Side-chain chemistry of a nanobody against the toxin RelE

A helix lying beside a β-strand poses a mixed chemical problem. At this site on the addiction module toxin RelE, a binder had to cover nonpolar side chains, satisfy exposed backbone groups and accommodate a negatively charged glutamate among them. All the structures and binding outcomes described here were computed, and none was measured.

The target sequence was: MTPRTQEKLRYAVAILETVQPIPTKFVKKLTNTDFYELRVSVDNEVRVILFAADNENINLASSVVLLNGFVKKSTKDYDKEITKAINILRRLL

The starting nanobody (VHH) was: QVQLVESGGGVVQPGRSLRLSCAASGFTFSSYAMGWYRQAPGKQRELVASISSDGSIINYADSVKGRFTISRDNSKNTMYLQMNSLKPEDTAVYYCARRSRRENGVISFDLYWGQGTQVTVSS

Predicted starting complex, target first:
């Protein structure tokens, strides 16, 4: 990851910890999954898969888990990355 | 033991300034997003300002934007609220609050308040 992308990611994560409700430009529900995505748009479309614990509504959850990050090149990327996110979450729980 | 100790409250005339301080102990201050809340008589406690763990993101309630400034000094485990151009509607008990922790890829929301400090703005 470039230094610019890393800085934008740190900014987006700081939004998650500081601002409620979380602005919709930063976080989107991934339809038909248990996950959200954190959206970081710089030179590339960087995404981080999020899991909201204890509540399906991320704005009401007691914690938010940051899972895998990836560069979105196509919608096909989501299938692979959601599978990775499930495996990461199982190892954490 | 987690402690949040507010100071700097008082009685002032409209248009004047106050600076609130919050001394934190008993937890890793630099790991937490912090906030100032206030509660006026007969009203619910409301968020006034919040600041991320490293100070990079700041948010204000619309009613205080441009008049209040939140800051923190992680080396001193202290958070501040500079309150300028005070109005009678700013009269409230002001609470220092610990909001959320970021650790190991997890953001946990673990709200804790101090005892509060009274701010009274009256002519």
């Amino acid at each position: 990851m470039t230094p610019r992308t890393q800085e934008k990611l740190r900014y987006a994560v700081a939004i998650l910890e500081t601002v409620q409700p979380i602005p919709t430009k930063f976080v989107k529900k991934l339809t038909n999954t248990d996950f959200y995505e954190l959206r970081v748009s710089v030179d590339n479309e960087v995404r981080v898969i999020l899991f909201a614990a204890d509540n399906e509504n991320i704005n009401l959850a007691s914690s938010v888990v940051l899972l895998n990050g990836f560069v979105k090149k196509s919608t096909k990327d989501y299938d692979k990355e959601i599978t990775k996110a499930i495996n990461i979450l199982r190892r954490l729980l | 033991q987690v402690q949040l100790v507010e100071s700097g409250g008082g009685v002032v005339q409209p248009g004047r300034s106050l600076r609130l301080s919050c001394a934190a102990s008993g937890f890793t201050f630099s790991s937490y997003a912090m906030g100032w809340y206030r509660q006026a008589p007969g009203k619910q406690r409301e968020l006034v300002a919040s600041i991320s763990s490293d100070g990079s993101i700041i948010n204000y309630a619309d009613s205080v934007k441009g008049r209040f400034t939140i800051s923190r000094d992680n080396s001193k485990n202290t958070m501040y609220l500079q309150m300028n151009s005070l109005k009678p509607e700013d009269t409230a008990v002001y609470y220092c609050a610990r909001r959320s922790r970021r650790e190991n890829g997890v953001i946990s929301f673990d709200l804790y308040w101090g005892q509060g400090t009274q701010v009274t703005v009256s002519s």

Residues are numbered sequentially along each chain, not by an antibody scheme, and belong to the nanobody unless assigned to RelE or the target. In the starting model, CDR2 lay against the target helix running from Tyr11 to Thr18. CDR3 touched that helix too, and paired with the target strand from Ser62 to Leu66. Each mutant was compared with the baseline, meaning the best design up to that point.

1. The first mutant carried Ser53Glu, at a CDR2 serine that hydrogen-bonded to target Glu17 through both side chain and backbone. The change was predicted to be neutral and was not kept. Those bonds disappeared, the new carboxylate sat near that of target Glu17, and Ile57 lost contact with target Thr18. These contacts did not explain the lack of a penalty.

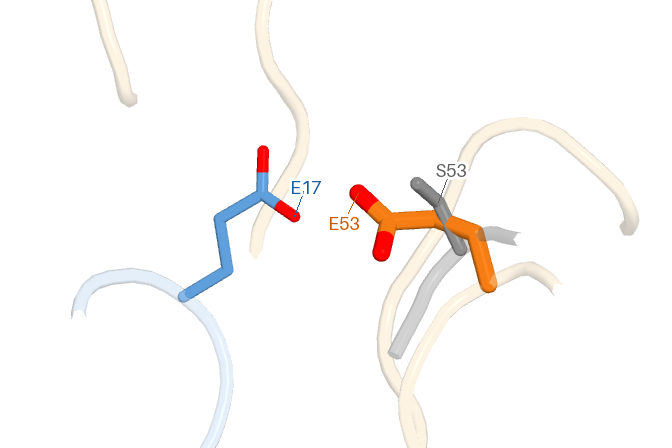
Ser53Glu is shown beside target Glu17, with the old side chain in gray, the new one in orange and the target in blue. Here and below, any dashes link polar atoms that lie close in one sampled model; the description keeps to bonds found in a majority of the models.

2. Val106Asp and Ile107Tyr were made together in CDR3. Val106 had rested on target Val65, while Ile107 lay against target Leu16, Glu17 and Leu66 and paired its backbone with target Val64. The combination was expected to hurt and was dropped. No reliable bound structure emerged. A charge against valine or a ring too bulky for the isoleucine's place could each have been responsible.

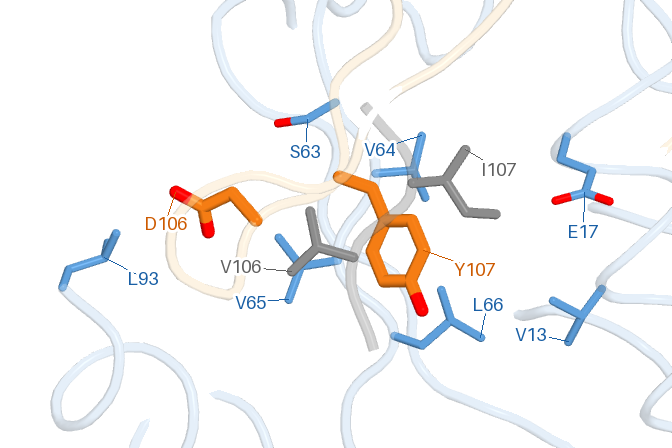
Val106Asp and Ile107Tyr are overlaid on the baseline pose, near target Val13, Glu17, Val64, Val65 and Leu66.

3. Ile51Thr altered a CDR2 residue that only grazed target Thr18. The predicted effect was neutral, and isoleucine stayed. Threonine made the same marginal contact, suggesting that this side chain contributed little to the interface.

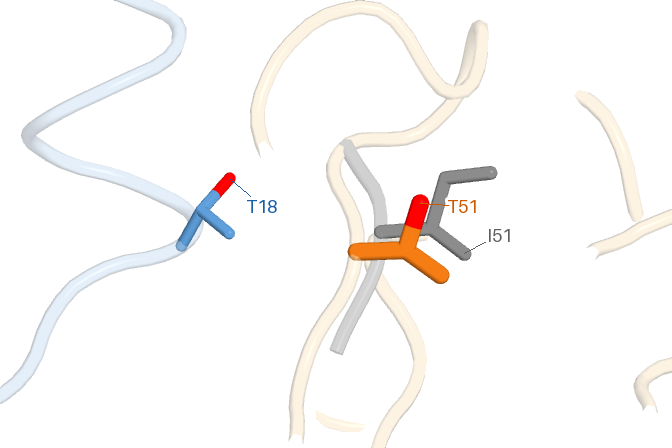
Ile51Thr is shown with target Thr18.

4. Gly105Asp added a side chain to the CDR3 glycine whose backbone hydrogen-bonded to that of target Leu66. This was predicted to be deleterious, so glycine remained. The mutant could not be placed on RelE with confidence. Glycine adopts backbone angles that other residues disfavor, and the loop may have needed that freedom, or simply the space, to meet the strand.

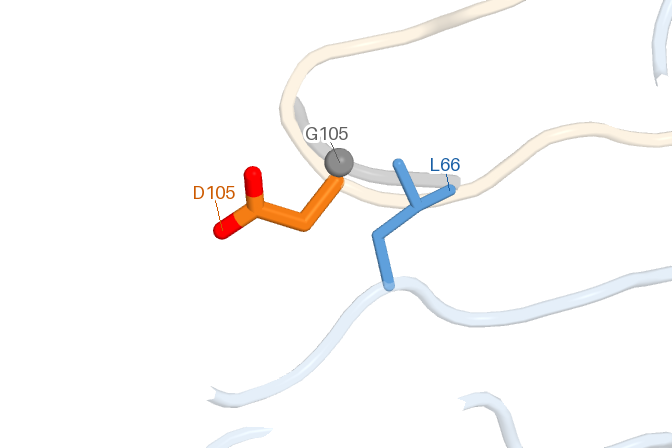
Gly105Asp is shown next to target Leu66.

5. Phe109Met replaced the CDR3 phenylalanine that leaned on target Ser62 and shared a backbone hydrogen bond with it. The change was expected to hurt and was discarded. The model gave no dependable view of the new contacts. Methionine is also nonpolar, but its flexible chain probably supported this end of the pairing less well than a flat, rigid ring.

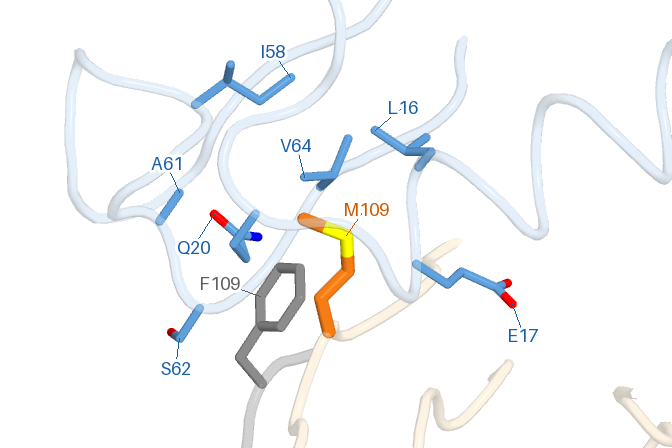
Phe109Met is shown among target residues including Leu16, Gln20, Ala61, Ser62 and Val64.

6. Ser53Lys and Ile57Asn came together in CDR2. Ser53 had bonded to target Glu17, and Ile57 had covered target Tyr11, Ala14, Ile15 and Thr18. The pair was predicted to be neutral, and the baseline stood. Lys53 found no lasting partner, despite the nearby acid. Asn57 touched target Ala14, and both it and Asn59 formed hydrogen bonds to target Thr18, which may have offset the lost interactions.

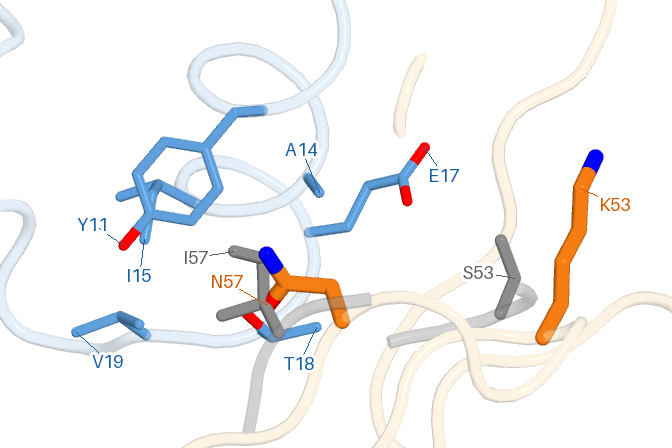
Ser53Lys and Ile57Asn are shown along target Tyr11, Ala14, Ile15, Glu17, Thr18 and Val19.

7. Ile51Val and Ser52Glu changed adjacent CDR2 residues. Both had brushed target Thr18, and Ser52 also skirted target Ala14 and Glu17. This mutant was predicted to be strongly deleterious and was rejected. Its binding geometry was uncertain. Because position 51 had tolerated threonine, the likelier cause was Glu52, a long acidic side chain close to target Glu17, although neither change was tested alone.

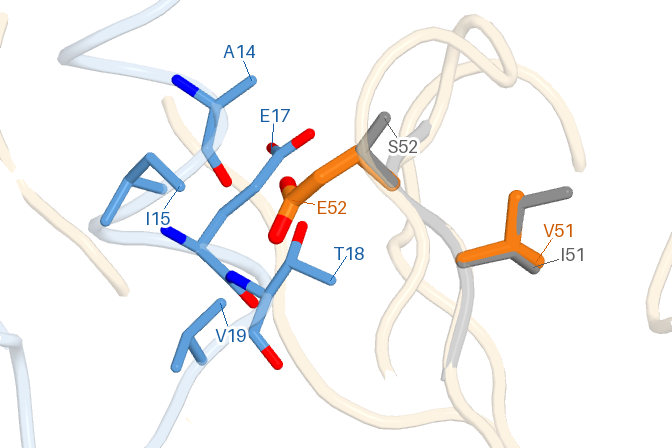
Ile51Val and Ser52Glu are superimposed on the baseline pose, beside target Ala14, Glu17 and Thr18.

8. Ser56Thr added a methyl group to a CDR2 residue in faint contact with target Ala14. It was expected neither to help nor to hurt, and was not retained. Thr56 made no persistent contact with RelE, as might be expected at the rim of an interface.

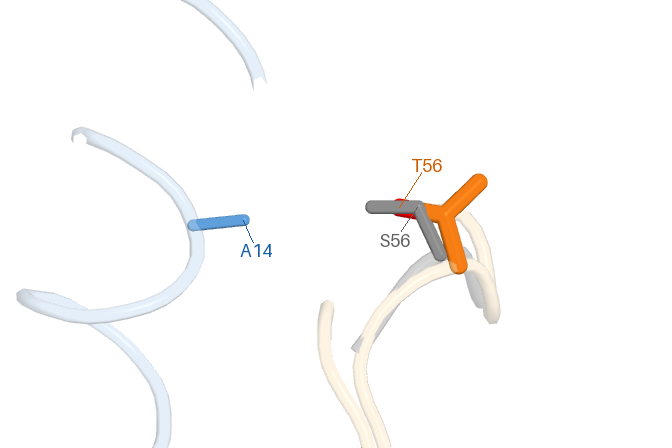
Ser56Thr is shown near target Ala14.

9. In CDR3, Ser108Arg replaced a serine that lightly touched target Ser62 and Ser63. The prediction was neutral, leaving the baseline unchanged. Arginine touched the same residues just as lightly. Side chains alternate sides along a strand, so this one probably pointed away from the surface used by Ile107 and Phe109.

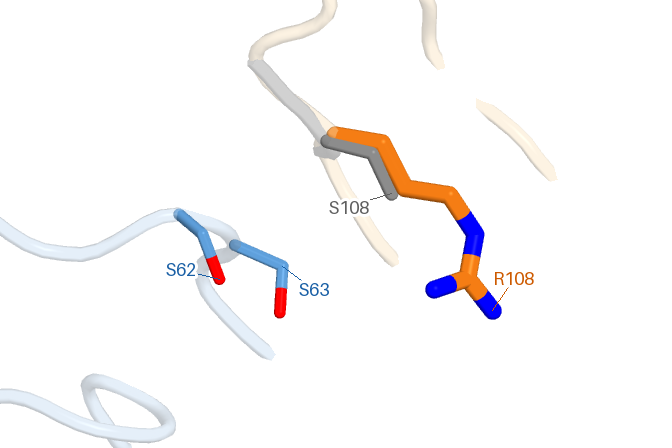
Ser108Arg is shown with target Ser62 and Ser63.

10. Ser100Tyr exchanged one hydroxyl-bearing residue for another, where CDR3 hydrogen-bonded to the backbone of target Glu17. It was expected to hurt severely, and serine was kept. No convincing complex was obtained. Tyrosine holds its hydroxyl much farther from the main chain, so it probably could neither reproduce the bond nor fit the space.

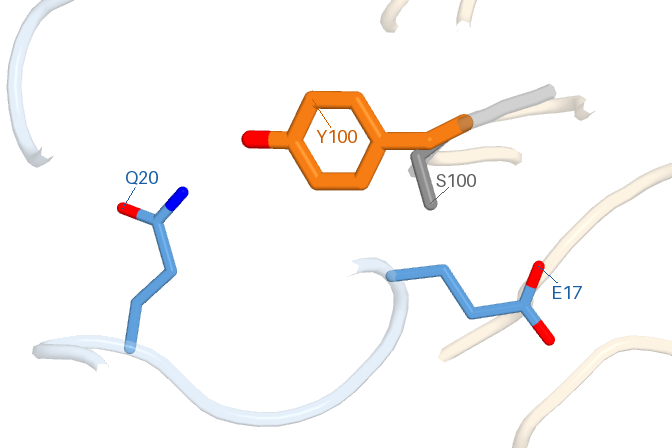
Ser100Tyr is laid over the baseline pose, with target Glu17 and Gln20.

11. Ile57Tyr in CDR2 was combined with Arg102Leu in CDR3. Ile57 had lain across target Tyr11, Ala14, Ile15 and Thr18, while Arg102 touched target Val13 and formed a salt bridge with target Glu17. The pair was predicted to be beneficial, and both changes entered the baseline. Tyr57 kept the isoleucine's partners and reached target Val19, whereas Leu102 only skimmed those of the arginine. Ser52 settled against target Ala14, and Ile107 lost contact with target Glu17. Broader coverage of the helix may have outweighed the lost salt bridge, but the effects of the two changes could not be separated.

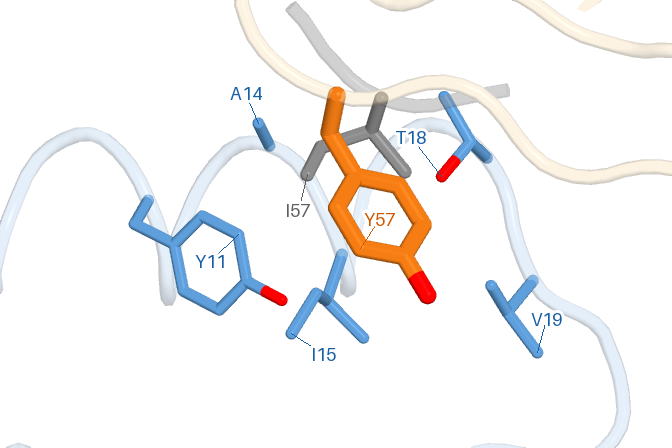
Ile57Tyr is shown against target Tyr11, Ala14, Ile15, Thr18 and Val19.

12. Leu102Ile and Phe109Leu both lay in CDR3, where Leu102 grazed target Val13 and Glu17 and Phe109 engaged target Ser62. Together they were expected to hurt, and neither was adopted. Ile102 remained peripheral, now also brushing target Leu66. Leu109 kept the contact and backbone bond with target Ser62 and reached target Pro21. The contacts alone did not account for the decline, though loss of the aromatic ring would agree with the Phe109Met result.

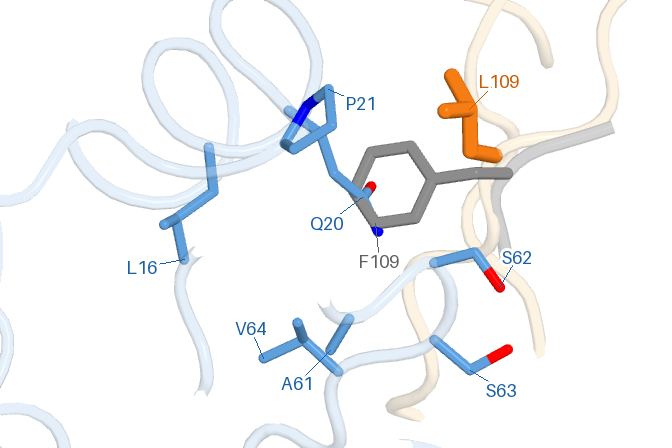
Phe109Leu is shown with target residues including Leu16, Pro21, Ser62 and Val64.

13. Ser100Asp put an acid in place of the CDR3 serine bonded to the backbone of target Glu17. The change was predicted to be highly deleterious and was set aside. Its contacts could not be modelled reliably. Aspartate cannot donate a hydrogen bond as serine does, and it may also have been repelled by the glutamate. Together with Ser100Tyr, this suggested a need for a small, uncharged donor.

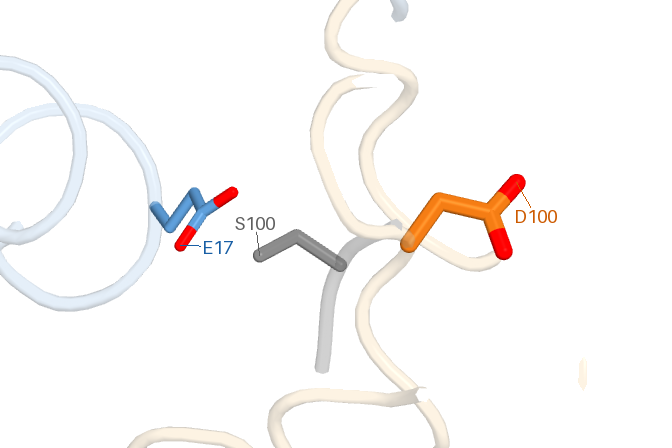
Ser100Asp is shown beside target Glu17.

14. Ser100Tyr was next paired with Ser108His, replacing the CDR3 serines that respectively bonded to the backbone of target Glu17 and skirted target Ser62 and Ser63. The mutant was expected to hurt greatly and was not carried forward. It had no well-defined position on RelE. Ser100Tyr alone had behaved similarly on the earlier baseline, so it probably sufficed to explain the result.

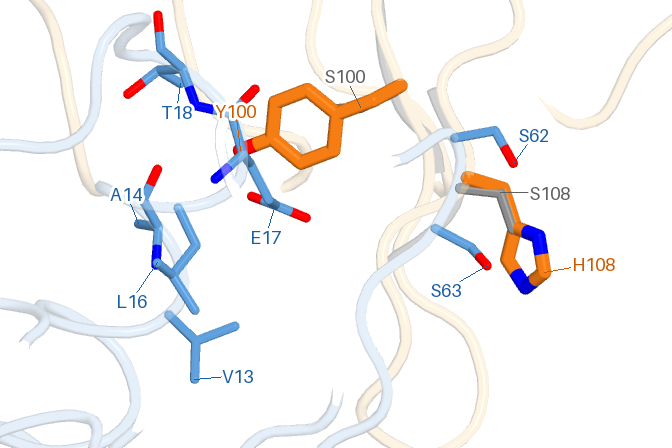
Ser100Tyr and Ser108His are overlaid on the baseline pose, near target Leu16, Glu17, Thr18, Ser62 and Ser63.

15. Phe109Tyr added a hydroxyl to the CDR3 residue that rested on target Ser62 and paired with its backbone. This was expected to help, and it joined the baseline. Tyr109 preserved those interactions, extended over target Ser63 and Val64, and hydrogen-bonded to the backbone of target Leu16. Ser50 and Arg99 gained packing against target Thr18, while Ser53 lost its backbone bond to target Glu17. Unlike methionine or leucine, tyrosine retained the ring, which probably positioned the hydroxyl to bridge from strand to helix.

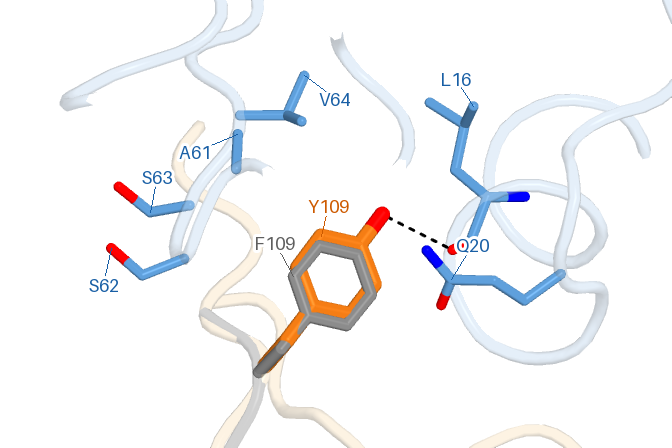
Phe109Tyr is shown among target Leu16, Gln20, Ala61, Ser62, Ser63 and Val64.

16. Ile107Tyr was then made alone, at the CDR3 residue nestled against target Leu16 and Leu66 and backbone-bonded to target Val64. The predicted effect was strongly deleterious, so isoleucine stayed. No trustworthy binding mode was found. The space between the leucines probably suited a compact aliphatic group, and a long ring with a polar tip may have forced the paired backbones apart.

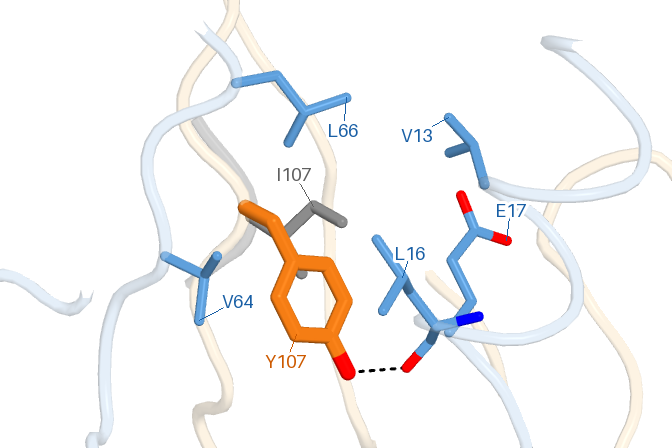
Ile107Tyr is shown with target Val13, Leu16, Glu17, Val64 and Leu66.

17. Ser56Thr was repeated on the current baseline, where this CDR2 serine still only grazed target Ala14. It was again predicted to be neutral and was left out. Thr56 made a glancing contact with target Arg10, apparently trading one marginal interaction for another.

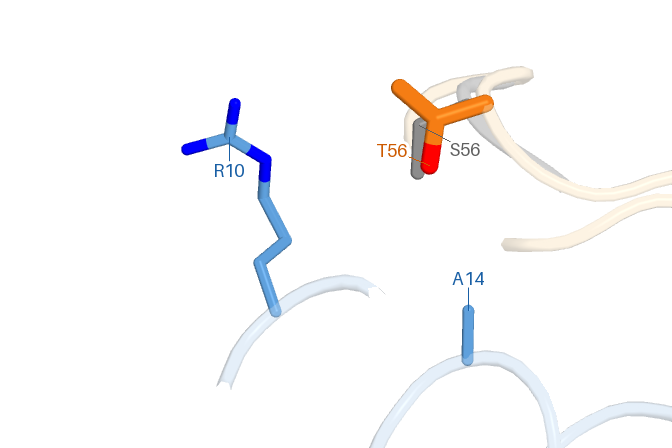
Ser56Thr is shown near target Arg10 and Ala14.

18. Ser52Asn placed an amide at the CDR2 position that now rested on target Ala14. The change was predicted to be strongly beneficial and was kept. Asn52 only lightly touched target Ala14, Glu17 and Thr18, so the contacts did not explain the gain. The amide may have steadied the CDR2 loop without the negative charge that glutamate had brought to this position.

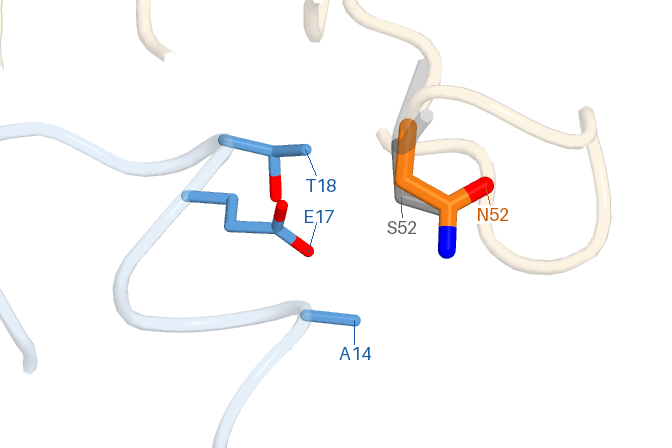
Ser52Asn is shown beside target Ala14, Glu17 and Thr18.

The best design overall carried Ser52Asn, Ile57Tyr, Arg102Leu and Phe109Tyr. It was predicted to bind far better than the starting nanobody, and its interface was modelled with confidence.

Its sequence was: QVQLVESGGGVVQPGRSLRLSCAASGFTFSSYAMGWYRQAPGKQRELVASINSDGSYINYADSVKGRFTISRDNSKNTMYLQMNSLKPEDTAVYYCARRSRLENGVISYDLYWGQGTQVTVSS

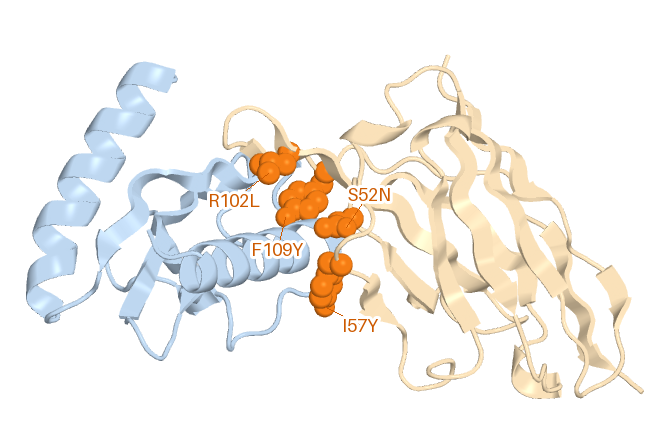
The whole final complex is shown with RelE in pale blue, the nanobody in pale orange and the side chains that differ from the start as orange spheres.

Along the target strand, the predictions favored a CDR3 that paired backbone to backbone, joining Gly105 to target Leu66, Ile107 to target Val64 and Tyr109 to target Ser62. They preferred glycine at 105, a compact aliphatic side chain at 107 and an aromatic ring at 109, best of all one with a hydroxyl able to reach the backbone of target Leu16. Val106 supplied a nonpolar partner for target Val65.

On the helix, the predictions favored a small hydrogen-bond donor at 100 and asparagine at 52. Tyrosine at 57, spread over target Tyr11, Ala14, Ile15 and Thr18, was favored in combination with leucine at 102. Ala33 against target Glu17, Ser50 and Arg99 against target Thr18, and Asn59 against target Val19 completed the interface but were never varied. Positions 53, 56 and 108 tolerated substitution without predicted gain, as did 51 when changed alone.

The changes to avoid, according to the predictions, were bulk or negative charge at 100, tyrosine at 107, aspartate at 105 and loss of the ring at 109. Acids at 52 and 106 were also suspect, although each was tested only alongside another change.